# Designing a Nanobody Against a DUF1737 Domain-Containing Protein

The target is a DUF1737 domain-containing protein from unclassified Paracoccus, possibly one domain of it: MPTIYRLLTEDDTSVFCHKVSLALSKGWMLHGAPSIAFDPVRGVMRCAQGVTKEIAAAYHPGMKLGEQ

The binder is a nanobody, numbered sequentially along the chain, and it begins as the current lead: QVQLVESGGGLVQAGGSLRLSCAASGSVSNIYAMGWYRQAPGKQREVVATSLRYGIIYYADSVKGRFTISRDNDKNTVDLQMNNLKPEDTADYYCRAAIPDEYDRLEDYWGQGTQVTVSS

Folding the sequences together gives this model.
């Protein structure tokens, strides 16, 4: 079964946690450690978390990742 | 209805010092970040220094060791002590606050700016 990948990113607030939790609720799995870094243009910390999902169909690059 | 009021700008000779101050007023609570940005003529606005959540402090490389940011979370103020000023520090300096809205999304608030001119 093919594996698809997303990098979820958001400002360092609970919105990031909700974004990741929503992905988990849709069958995505955490991949790797989260990252946090300063964005000097916006003056905030940005968070990132890799997630993966196994899909029954072939990966289709013309479709949104959250809909495969 | 958040207001940021800056003070402390002016004209100073190279090697001199200035202290900028900014106070946030209005419906403010739990400010995520307060800091200073600057914009010189013909350049993009750039971060100078910012104090963020969790006690994180960031300085642009060009000001490290010369500028010191300090923040008072009880008064919602942020100060920038600028020492050993150089002509290239000449710019409009803006106070900025990042404040969560009711959905915990960060919104940016900006002061009107204060001019710093460093003469050679």
């Amino acid at each position: 079964m093919p594996t698809i990948y997303r990098l979820l990113t958001e400002d360092d607030t609970s919105v990031f946690c909700h974004k990741v939790s929503l992905a988990l609720s849709k069958g995505w799995m955490l991949h790797g450690a989260p990252s946090i870094a300063f964005d000097p243009v916006r003056g905030v910390m940005r968070c990132a978390q890799g997630v993966t999902k196994e899909i029954a169909a072939a990966y289709h690059p013309g479709m949104k990742l959250g809909e495969q | 209805q958040v207001q940021l009021v800056e003070s402390g700008g002016g004209l100073v000779q190279a090697g001199g010092s200035l202290r900028l101050s900014c106070a946030a007023s209005g419906s403010v609570s739990n400010i995520y970040a307060m800091g200073w940005y600057r914009q010189a003529p013909g350049k993009q606005r750039e971060v100078v220094a910012t104090s963020l959540r969790y006690g994180i402090i960031y300085y642009a490389d060009s000001v490290k060791g010369r500028f010191t940011i300090s923040r008072d979370n009880d008064k919602n103020t942020v100060d920038l002590q600028m020492n050993n000023l150089k002509p290239e520090d000449t710019a409009d300096y803006y106070c900025r606050a990042a404040i969560p809205d009711e959905y915990d999304r960060l919104e940016d608030y900006w002061g009107q700016g204060t001019q710093v001119t460093v003469s050679s």

Both the structures and the outcomes described here are computed predictions, not laboratory measurements.

1. The first design puts leucine in place of Thr50, tryptophan in place of Leu52 and tyrosine in place of Asp104. Here's the takeaway for this triple edit: predicted binding deteriorates greatly, and the current lead stays. In the lead, Thr50 and Leu52 of CDR2 pack against target Phe38, and Leu52 also reaches Val44 and Met45. In CDR3, the backbone of Asp104 hydrogen-bonds to target Thr13, while its side chain bonds to Ser14, both backbone and side chain. The edited design gives no dependable placement for any of the three. Losing aspartate's compact, charged side chain may contribute, but the edits came together.

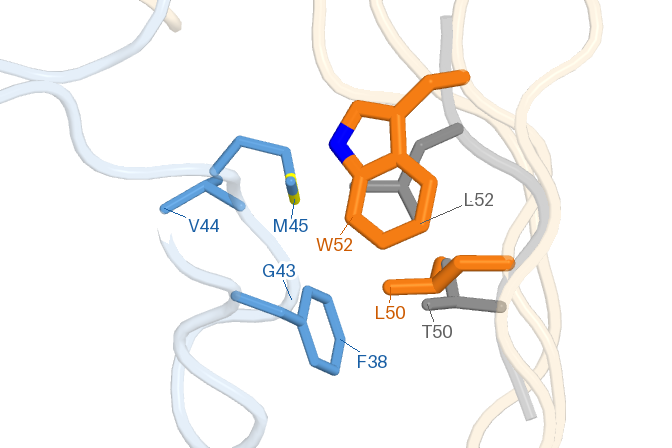
Tryptophan in place of Leu52 and leucine in place of Thr50, near target Phe38, Gly43, Val44 and Met45; old side chains are gray, new ones orange and target residues blue. Dashes in these pictures mark polar contacts in a single prediction; some don't hold up in repeat predictions, and the text doesn't count them.

2. The next design has leucine in place of Tyr58, aspartate in place of Tyr103 and histidine in place of Arg105. For this variant, the predicted affinity declines sharply, so none of the edits is kept. Tyr58, in CDR2, packs on target Phe38 in the lead. Tyr103 and Arg105, in CDR3, each make only slight contact with target Val15. The model does not settle on a trustworthy interface for the new residues. A charged aspartate is probably a poor neighbor for nonpolar Val15, though such slight contacts hardly account for so large a fall.

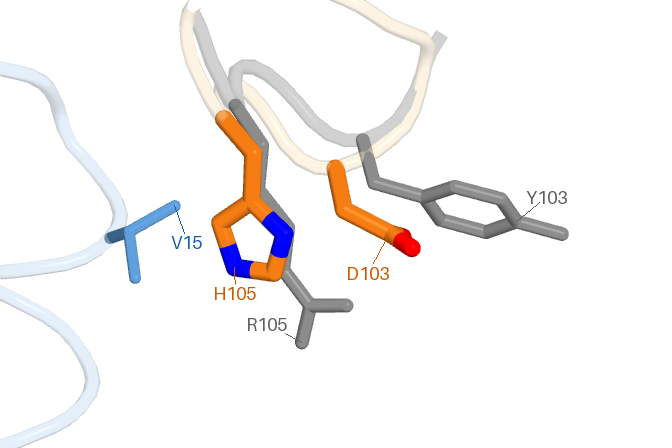
Aspartate in place of Tyr103 and histidine in place of Arg105, near target Val15, with the variant laid onto the earlier design's pose.

3. Three CDR3 edits follow: tyrosine in place of Ala98, asparagine in place of Asp104 and tyrosine in place of Arg105. The combined substitution is predicted to reduce affinity for the target by a wide margin, and the lead is unchanged. Ala98 lightly touches target Val44, and Arg105 lightly touches Val15. Asp104 does more, with its bonds to Thr13 and Ser14. Where the replacements would sit cannot be read with confidence. Asparagine is close to aspartate in size and can still hydrogen-bond, so the missing negative charge may matter, although the two tyrosines could equally be responsible.

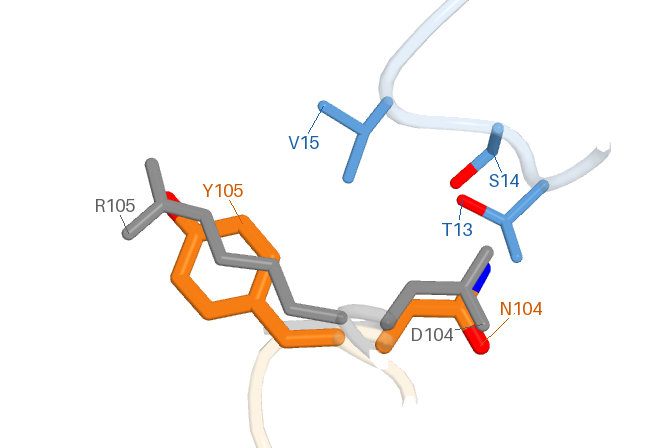
Asparagine in place of Asp104 and tyrosine in place of Arg105, near target Thr13, Ser14 and Val15, with the variant laid onto the earlier design's pose.

4. This design carries tyrosine in place of Leu52 and valine in place of Arg96. The variant of the binder is predicted to lose a great deal of affinity, and the lead remains as it was. Leu52 packs on target Phe38, Val44 and Met45. Arg96, in CDR3, packs on Gly43, and its side chain hydrogen-bonds to the backbone of Arg42 and Gly43. The new contacts are too uncertain to describe. Valine's side chain cannot hydrogen-bond, so it could not replace arginine's bonds; that is a likely part of the loss, but tyrosine at 52 may share in it.

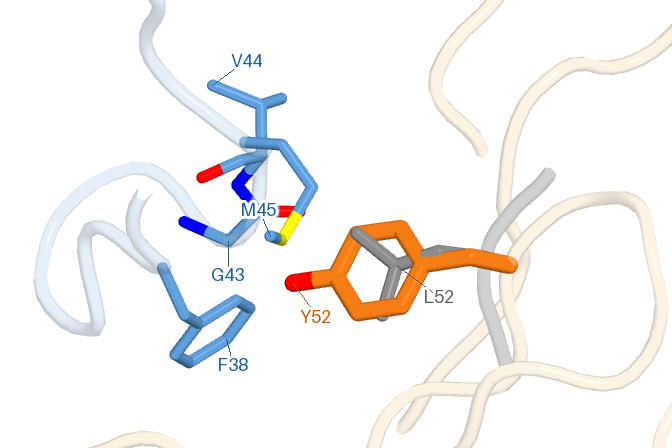
Tyrosine in place of Leu52, near target Phe38, Gly43, Val44 and Met45, with the variant laid onto the earlier design's pose.

5. Here asparagine stands in place of Arg105 and isoleucine in place of Leu106. The takeaway for this pair of edits is that predicted binding deteriorates, and neither is carried forward. Leu106 is a CDR3 residue that packs on target Asp11, Thr13 and Val44, whereas its neighbor Arg105 has only a light touch on Val15. No reliable contacts are available for the edited pair. Isoleucine is as nonpolar as leucine and of similar size, so the known contacts do not explain the result, nor show which edit matters more.

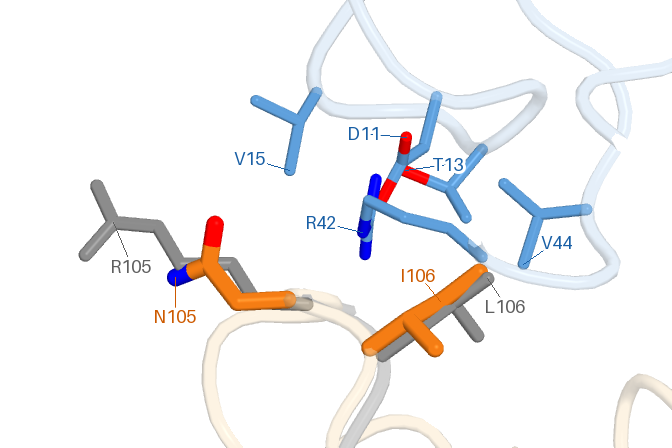
Isoleucine in place of Leu106 and asparagine in place of Arg105, near target Asp11, Thr13, Val15, Arg42 and Val44.

6. The next pair is arginine in place of Tyr32 and tryptophan in place of Tyr58. For this variant, the expected affinity declines, and the lead keeps both tyrosines. Tyr32, in CDR1, packs on target Asp12 and Val44, and its side chain hydrogen-bonds to Asp12 and to the backbone of Met45. Tyr58 packs on Phe38. The replacements have no well-defined position in the model. Arginine's positive charge might have been expected to suit Asp12, and tryptophan is still aromatic, so the contacts leave this outcome unexplained.

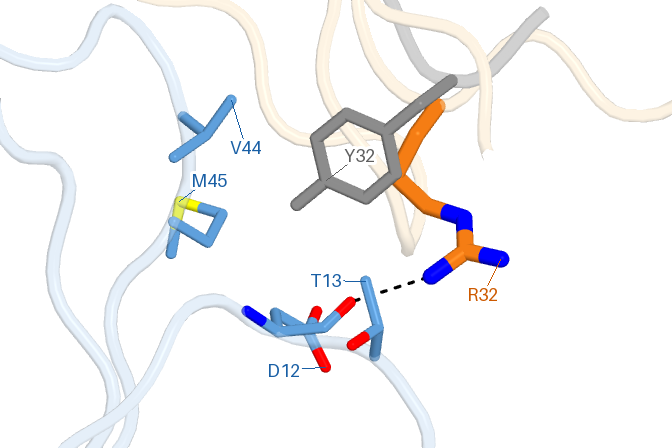
Arginine in place of Tyr32, near target Asp12, Thr13, Val44 and Met45.

7. This design places asparagine in place of Tyr32 and valine in place of Leu52. The double substitution is predicted to enhance affinity for the target, and it becomes the current lead. Asn32 keeps just one hydrogen bond, from its side chain to the backbone of target Asp12. Val52 still packs on Phe38 and Met45 but gives up Val44. Tyr37, in the framework, loses its bond to the backbone of Gly43. Meanwhile the unedited Arg53 of CDR2 packs on Asp12, bonds to its backbone and forms a salt bridge with it. This pairing of opposite charges may outweigh the contacts lost; the two edits cannot be credited separately.

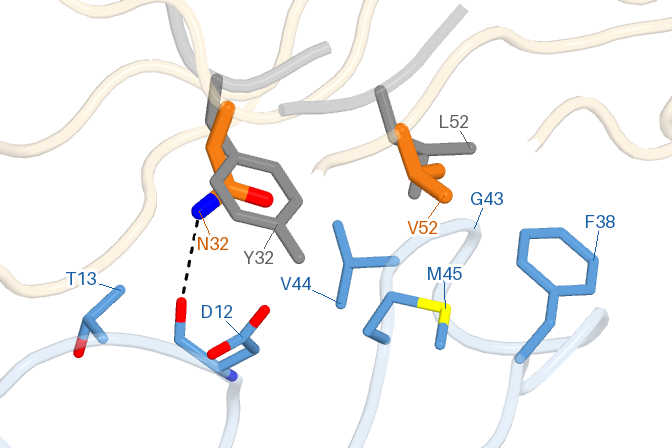
Valine in place of Leu52 and asparagine in place of Tyr32, near target Asp12, Thr13, Phe38, Gly43, Val44 and Met45.

8. Starting from that lead, the edits are arginine in place of Val52, valine in place of Tyr58 and leucine in place of Asp104. This variant of the binder is predicted to lose affinity heavily, so the lead stands. Val52 packs on target Phe38 and Met45, Tyr58 packs on Phe38, and Asp104 holds Thr13 and Ser14 through hydrogen bonds. The model offers no firm view of what replaces these contacts. A charged arginine is probably a poor fit beside nonpolar Phe38 and Met45, but the change at Asp104 may be just as costly.

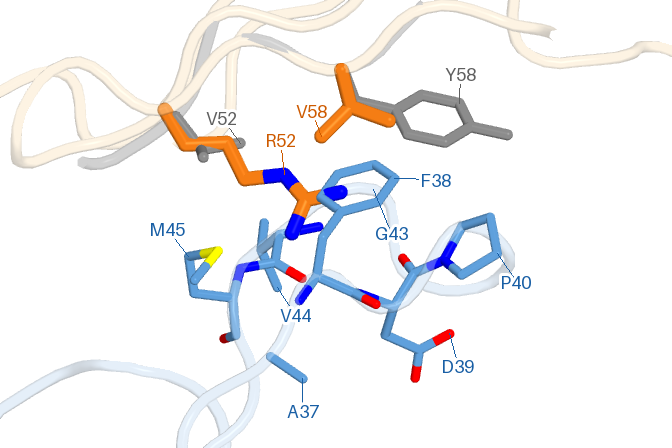
Arginine in place of Val52 and valine in place of Tyr58, near target Ala37, Phe38, Asp39, Pro40, Gly43, Val44 and Met45, with the variant laid onto the earlier design's pose.

9. Methionine now goes in place of Tyr58 and glutamine in place of Arg96. The takeaway for this pair is a large predicted loss of binding, with the lead unchanged. Tyr58 packs on target Phe38, and Arg96 packs on Gly43 while bonding to the backbone of Arg42 and Gly43. Neither new residue can be placed securely. Glutamine can still hydrogen-bond but lacks arginine's positive charge, which may weaken its hold here; methionine's share is unknown.

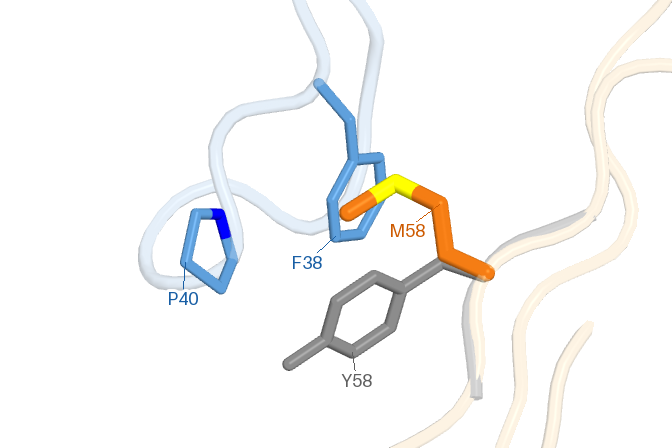
Methionine in place of Tyr58, near target Phe38 and Pro40, with the variant laid onto the earlier design's pose.

10. Three edits come together: histidine in place of Arg53, glutamine in place of Arg96 and asparagine in place of Asp104. For this variant, the modelled affinity declines steeply, and all three original residues remain in the lead. Arg53 forms the salt bridge with target Asp12, Arg96 bonds to the backbone of Arg42 and Gly43, and Asp104 bonds to Thr13 and Ser14. What the edited side chains do instead is unclear. Both Gln96 and Asn104 swap a charged side chain for a neutral one, a plausible source of loss that this design cannot divide among its edits.

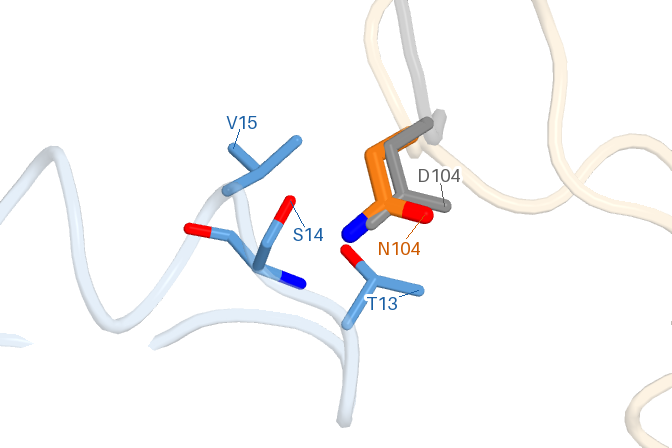
Asparagine in place of Asp104, near target Thr13, Ser14 and Val15, with the variant laid onto the earlier design's pose.

11. The next edits are arginine in place of Tyr54, lysine in place of Arg96 and isoleucine in place of Asp108. Together these substitutions are predicted to enhance affinity for the target, and the design becomes the current lead. In CDR2, Tyr54 had packed on target Asp12 and Ile36 and hydrogen-bonded to Asp12; Arg54 forms a salt bridge with Asp12 instead. Lys96 bonds to the backbone of Val41 and Arg42. Ile108, in CDR3, lightly touches Arg42, where Asp108 had no lasting contact. Tyr37 now bonds to the backbone of Pro40 and Gly43, and framework Val47 packs on Phe38. Arginine's charge probably suits Asp12, but the gain belongs to the set.

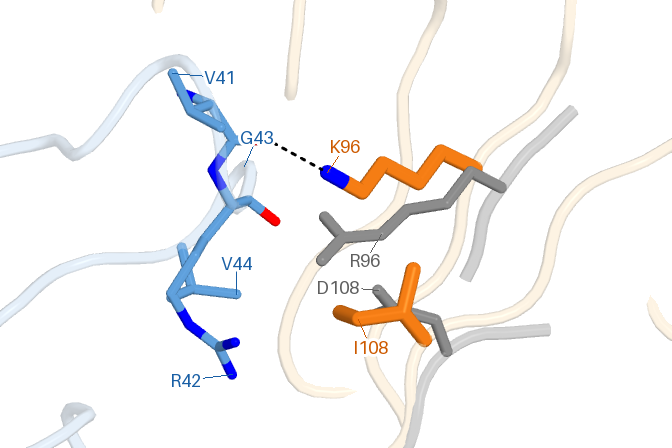
Lysine in place of Arg96 and isoleucine in place of Asp108, near target Val41, Arg42, Gly43 and Val44.

12. This design has arginine in place of Asn32, phenylalanine in place of Leu106 and arginine in place of Ile108. The variant of the binder is predicted to lose affinity, and the lead is kept. Arg32 retains the bond to the backbone of target Asp12, and Phe106 packs on the same three residues as Leu106. Arg108 packs on Arg42, bonds to its backbone and forms a salt bridge with Asp11. Asp104 also packs on Thr13. Against these gains, Arg54 loses its salt bridge with Asp12, Arg53 its bond to the Asp12 backbone, and Tyr37 its bond to Gly43. Arg108 also brings like charge close to Arg42, which may add to the cost.

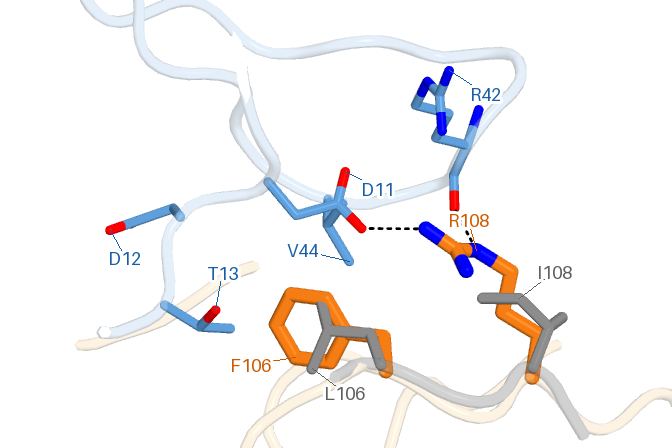
Phenylalanine in place of Leu106 and arginine in place of Ile108, near target Asp11, Asp12, Thr13, Arg42 and Val44.

13. Three CDR2 edits are next: arginine in place of Thr50, histidine in place of Arg54 and valine in place of Ile56. The takeaway is that predicted binding deteriorates greatly, and none is carried forward. Thr50 packs on target Phe38, Arg54 pairs with Asp12, and Ile56 packs on Met45. The prediction leaves their replacements without a credible set of contacts. Histidine is usually much less positively charged than arginine, so a weaker pairing with Asp12 is one likely cause, alongside the other two changes.

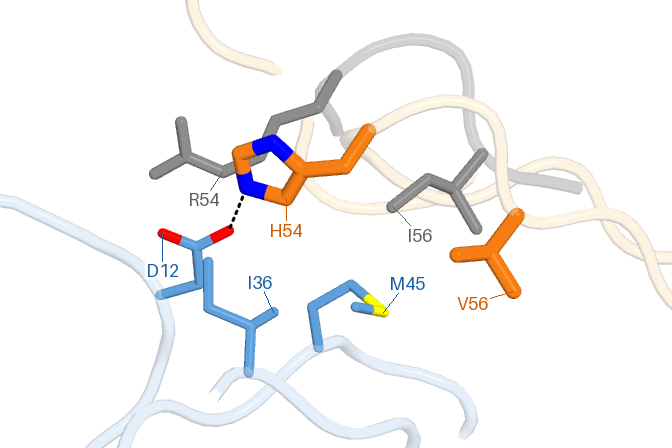
Histidine in place of Arg54 and valine in place of Ile56, near target Asp12, Ile36 and Met45.

14. Here tyrosine returns in place of Asn32, and glycine goes in place of Asp104. For this variant, the predicted affinity declines by a large margin, and the lead stays. Tyr32 recovers its packing on target Asp12 and Val44 and its bonds to Asp12 and the Met45 backbone. Tyr37 gains a bond to the backbone of Val41, and Lys96 packs on Arg42. However, Val52 no longer packs on Met45, nor Arg53 on Asp12. Gly104 only grazes Thr13 and Val15. Glycine has no side chain to bond to Ser14, a probable reason that the added contacts do not rescue the design.

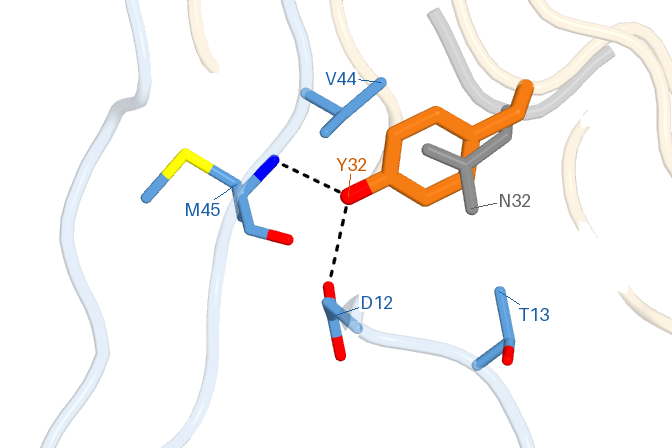
Tyrosine in place of Asn32, near target Asp12, Thr13, Val44 and Met45.

15. The edits now are serine in place of Asn32, asparagine in place of Arg53 and glutamate in place of Leu106. The triple substitution is predicted to reduce affinity for the target severely, leaving the lead as it was. Asn32 bonds to the backbone of target Asp12, Arg53 packs on and pairs with Asp12, and Leu106 packs on Asp11, Thr13 and Val44. No clear binding arrangement emerges for the edited residues. Glutamate puts a negative charge where leucine sat near Asp11, also negative, so repulsion is a likely contributor, though not an isolated one.

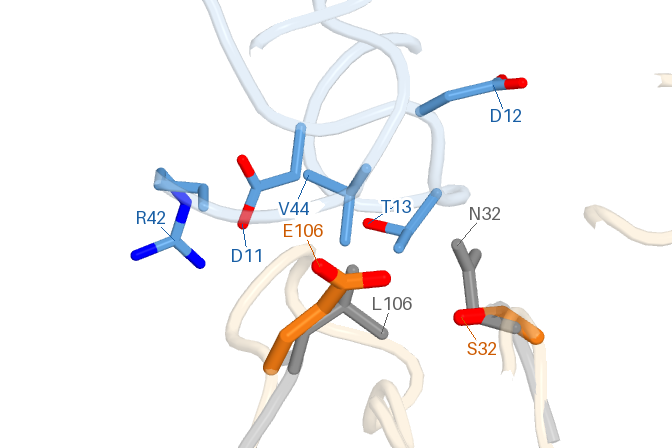
Glutamate in place of Leu106 and serine in place of Asn32, near target Asp11, Asp12, Thr13, Arg42 and Val44, with the variant laid onto the earlier design's pose.

16. This design puts serine in place of Arg53 and isoleucine in place of Tyr58. The variant of the binder is predicted to gain affinity, and it becomes the current lead. Ser53 gives up the salt bridge but still packs on target Asp12 and hydrogen-bonds to it. Arg54 keeps its own salt bridge with Asp12 and now packs on it too. Ile58 packs on Phe38, as Tyr58 did. With Arg54 supplying the positive charge, a small polar residue may be enough at 53; how much Ile58 adds is not separable.

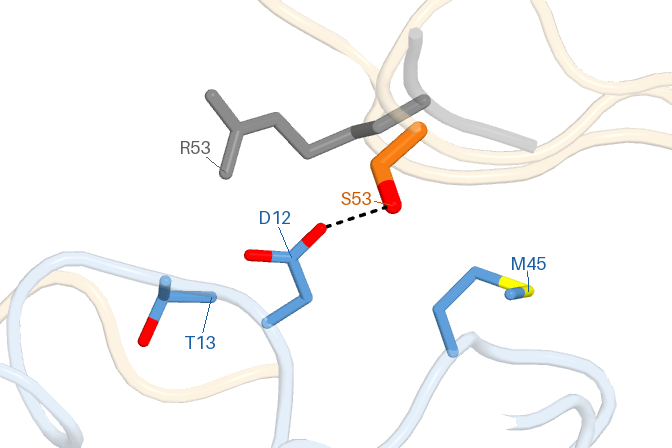
Serine in place of Arg53, near target Asp12, Thr13 and Met45.

17. The last design has serine in place of Asn32 and tyrosine in place of Asp104. The takeaway for this pair is that predicted binding deteriorates, and the lead is retained. Ser32 has no lasting contact with the target, where Asn32 had bonded to the backbone of Asp12. Tyr104 only brushes Thr13, Ser14 and Val15, without Asp104's hydrogen bonds. The backbone of Leu106 does gain a bond to target Arg42. That one addition probably does not make up for the bonds lost at the two edited positions.

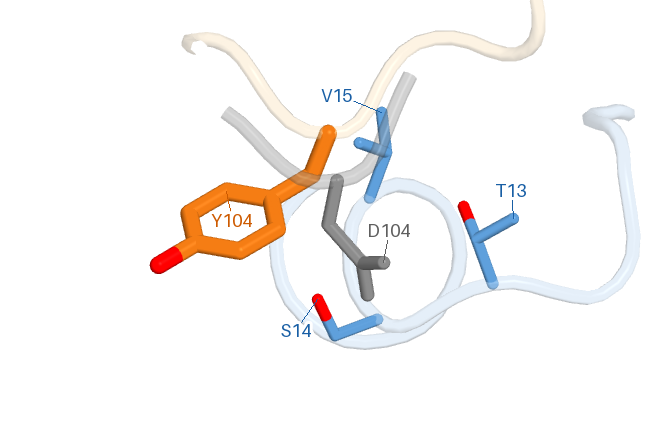
Tyrosine in place of Asp104, near target Thr13, Ser14 and Val15.

The overall best is the design with Ser53 and Ile58, which also carries Asn32, Val52, Arg54, Lys96 and Ile108. It is predicted to bind far better than the starting design: QVQLVESGGGLVQAGGSLRLSCAASGSVSNINAMGWYRQAPGKQREVVATSVSRGIIIYADSVKGRFTISRDNDKNTVDLQMNNLKPEDTADYYCKAAIPDEYDRLEIYWGQGTQVTVSS

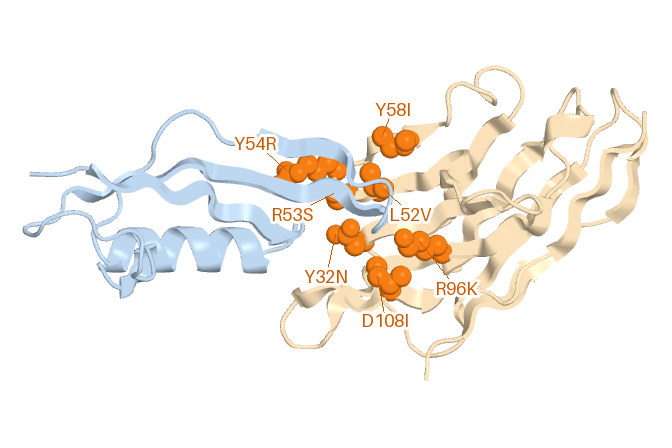
The whole final complex, with the target pale blue, the binder pale orange and the side chains that differ from the start shown as orange spheres.

What this target wants from a binder, as the predictions favor it, begins with Asp104. Its backbone bonds to target Thr13 and its side chain to Ser14, and every design that replaces it is predicted to do worse. Other edits were always present, so the evidence is consistent rather than conclusive. Keep the aspartate.

At target Asp12, the predictions favor a positive charge at 54, with small polar residues at 53 and 32. Arginine at 54 appears in the best design, while histidine there falls in a losing set. Asparagine is the safer choice at 32: arginine and serine appear only in losing designs, and the return of tyrosine coincides with the loss of Asp104.

Around target Phe38 and Met45, CDR2 should stay mostly nonpolar. Valine at 52 is favored over the bulky aromatics and arginine tried there. Isoleucine works at 58 in the best design, though leucine, valine and methionine all sit in losing sets, so its advantage is uncertain. Thr50 and Ile56 are best left alone, since their few replacements came in losing company.

At 96, a long, positively charged side chain suits the backbone of target Val41, Arg42 and Gly43: arginine and lysine both serve, while valine and glutamine accompany large losses. Leucine remains the choice at 106, packing on Asp11, Thr13 and Val44; avoid a negative charge there. At 108, isoleucine is compatible with the best design, and arginine risks crowding target Arg42 with like charge.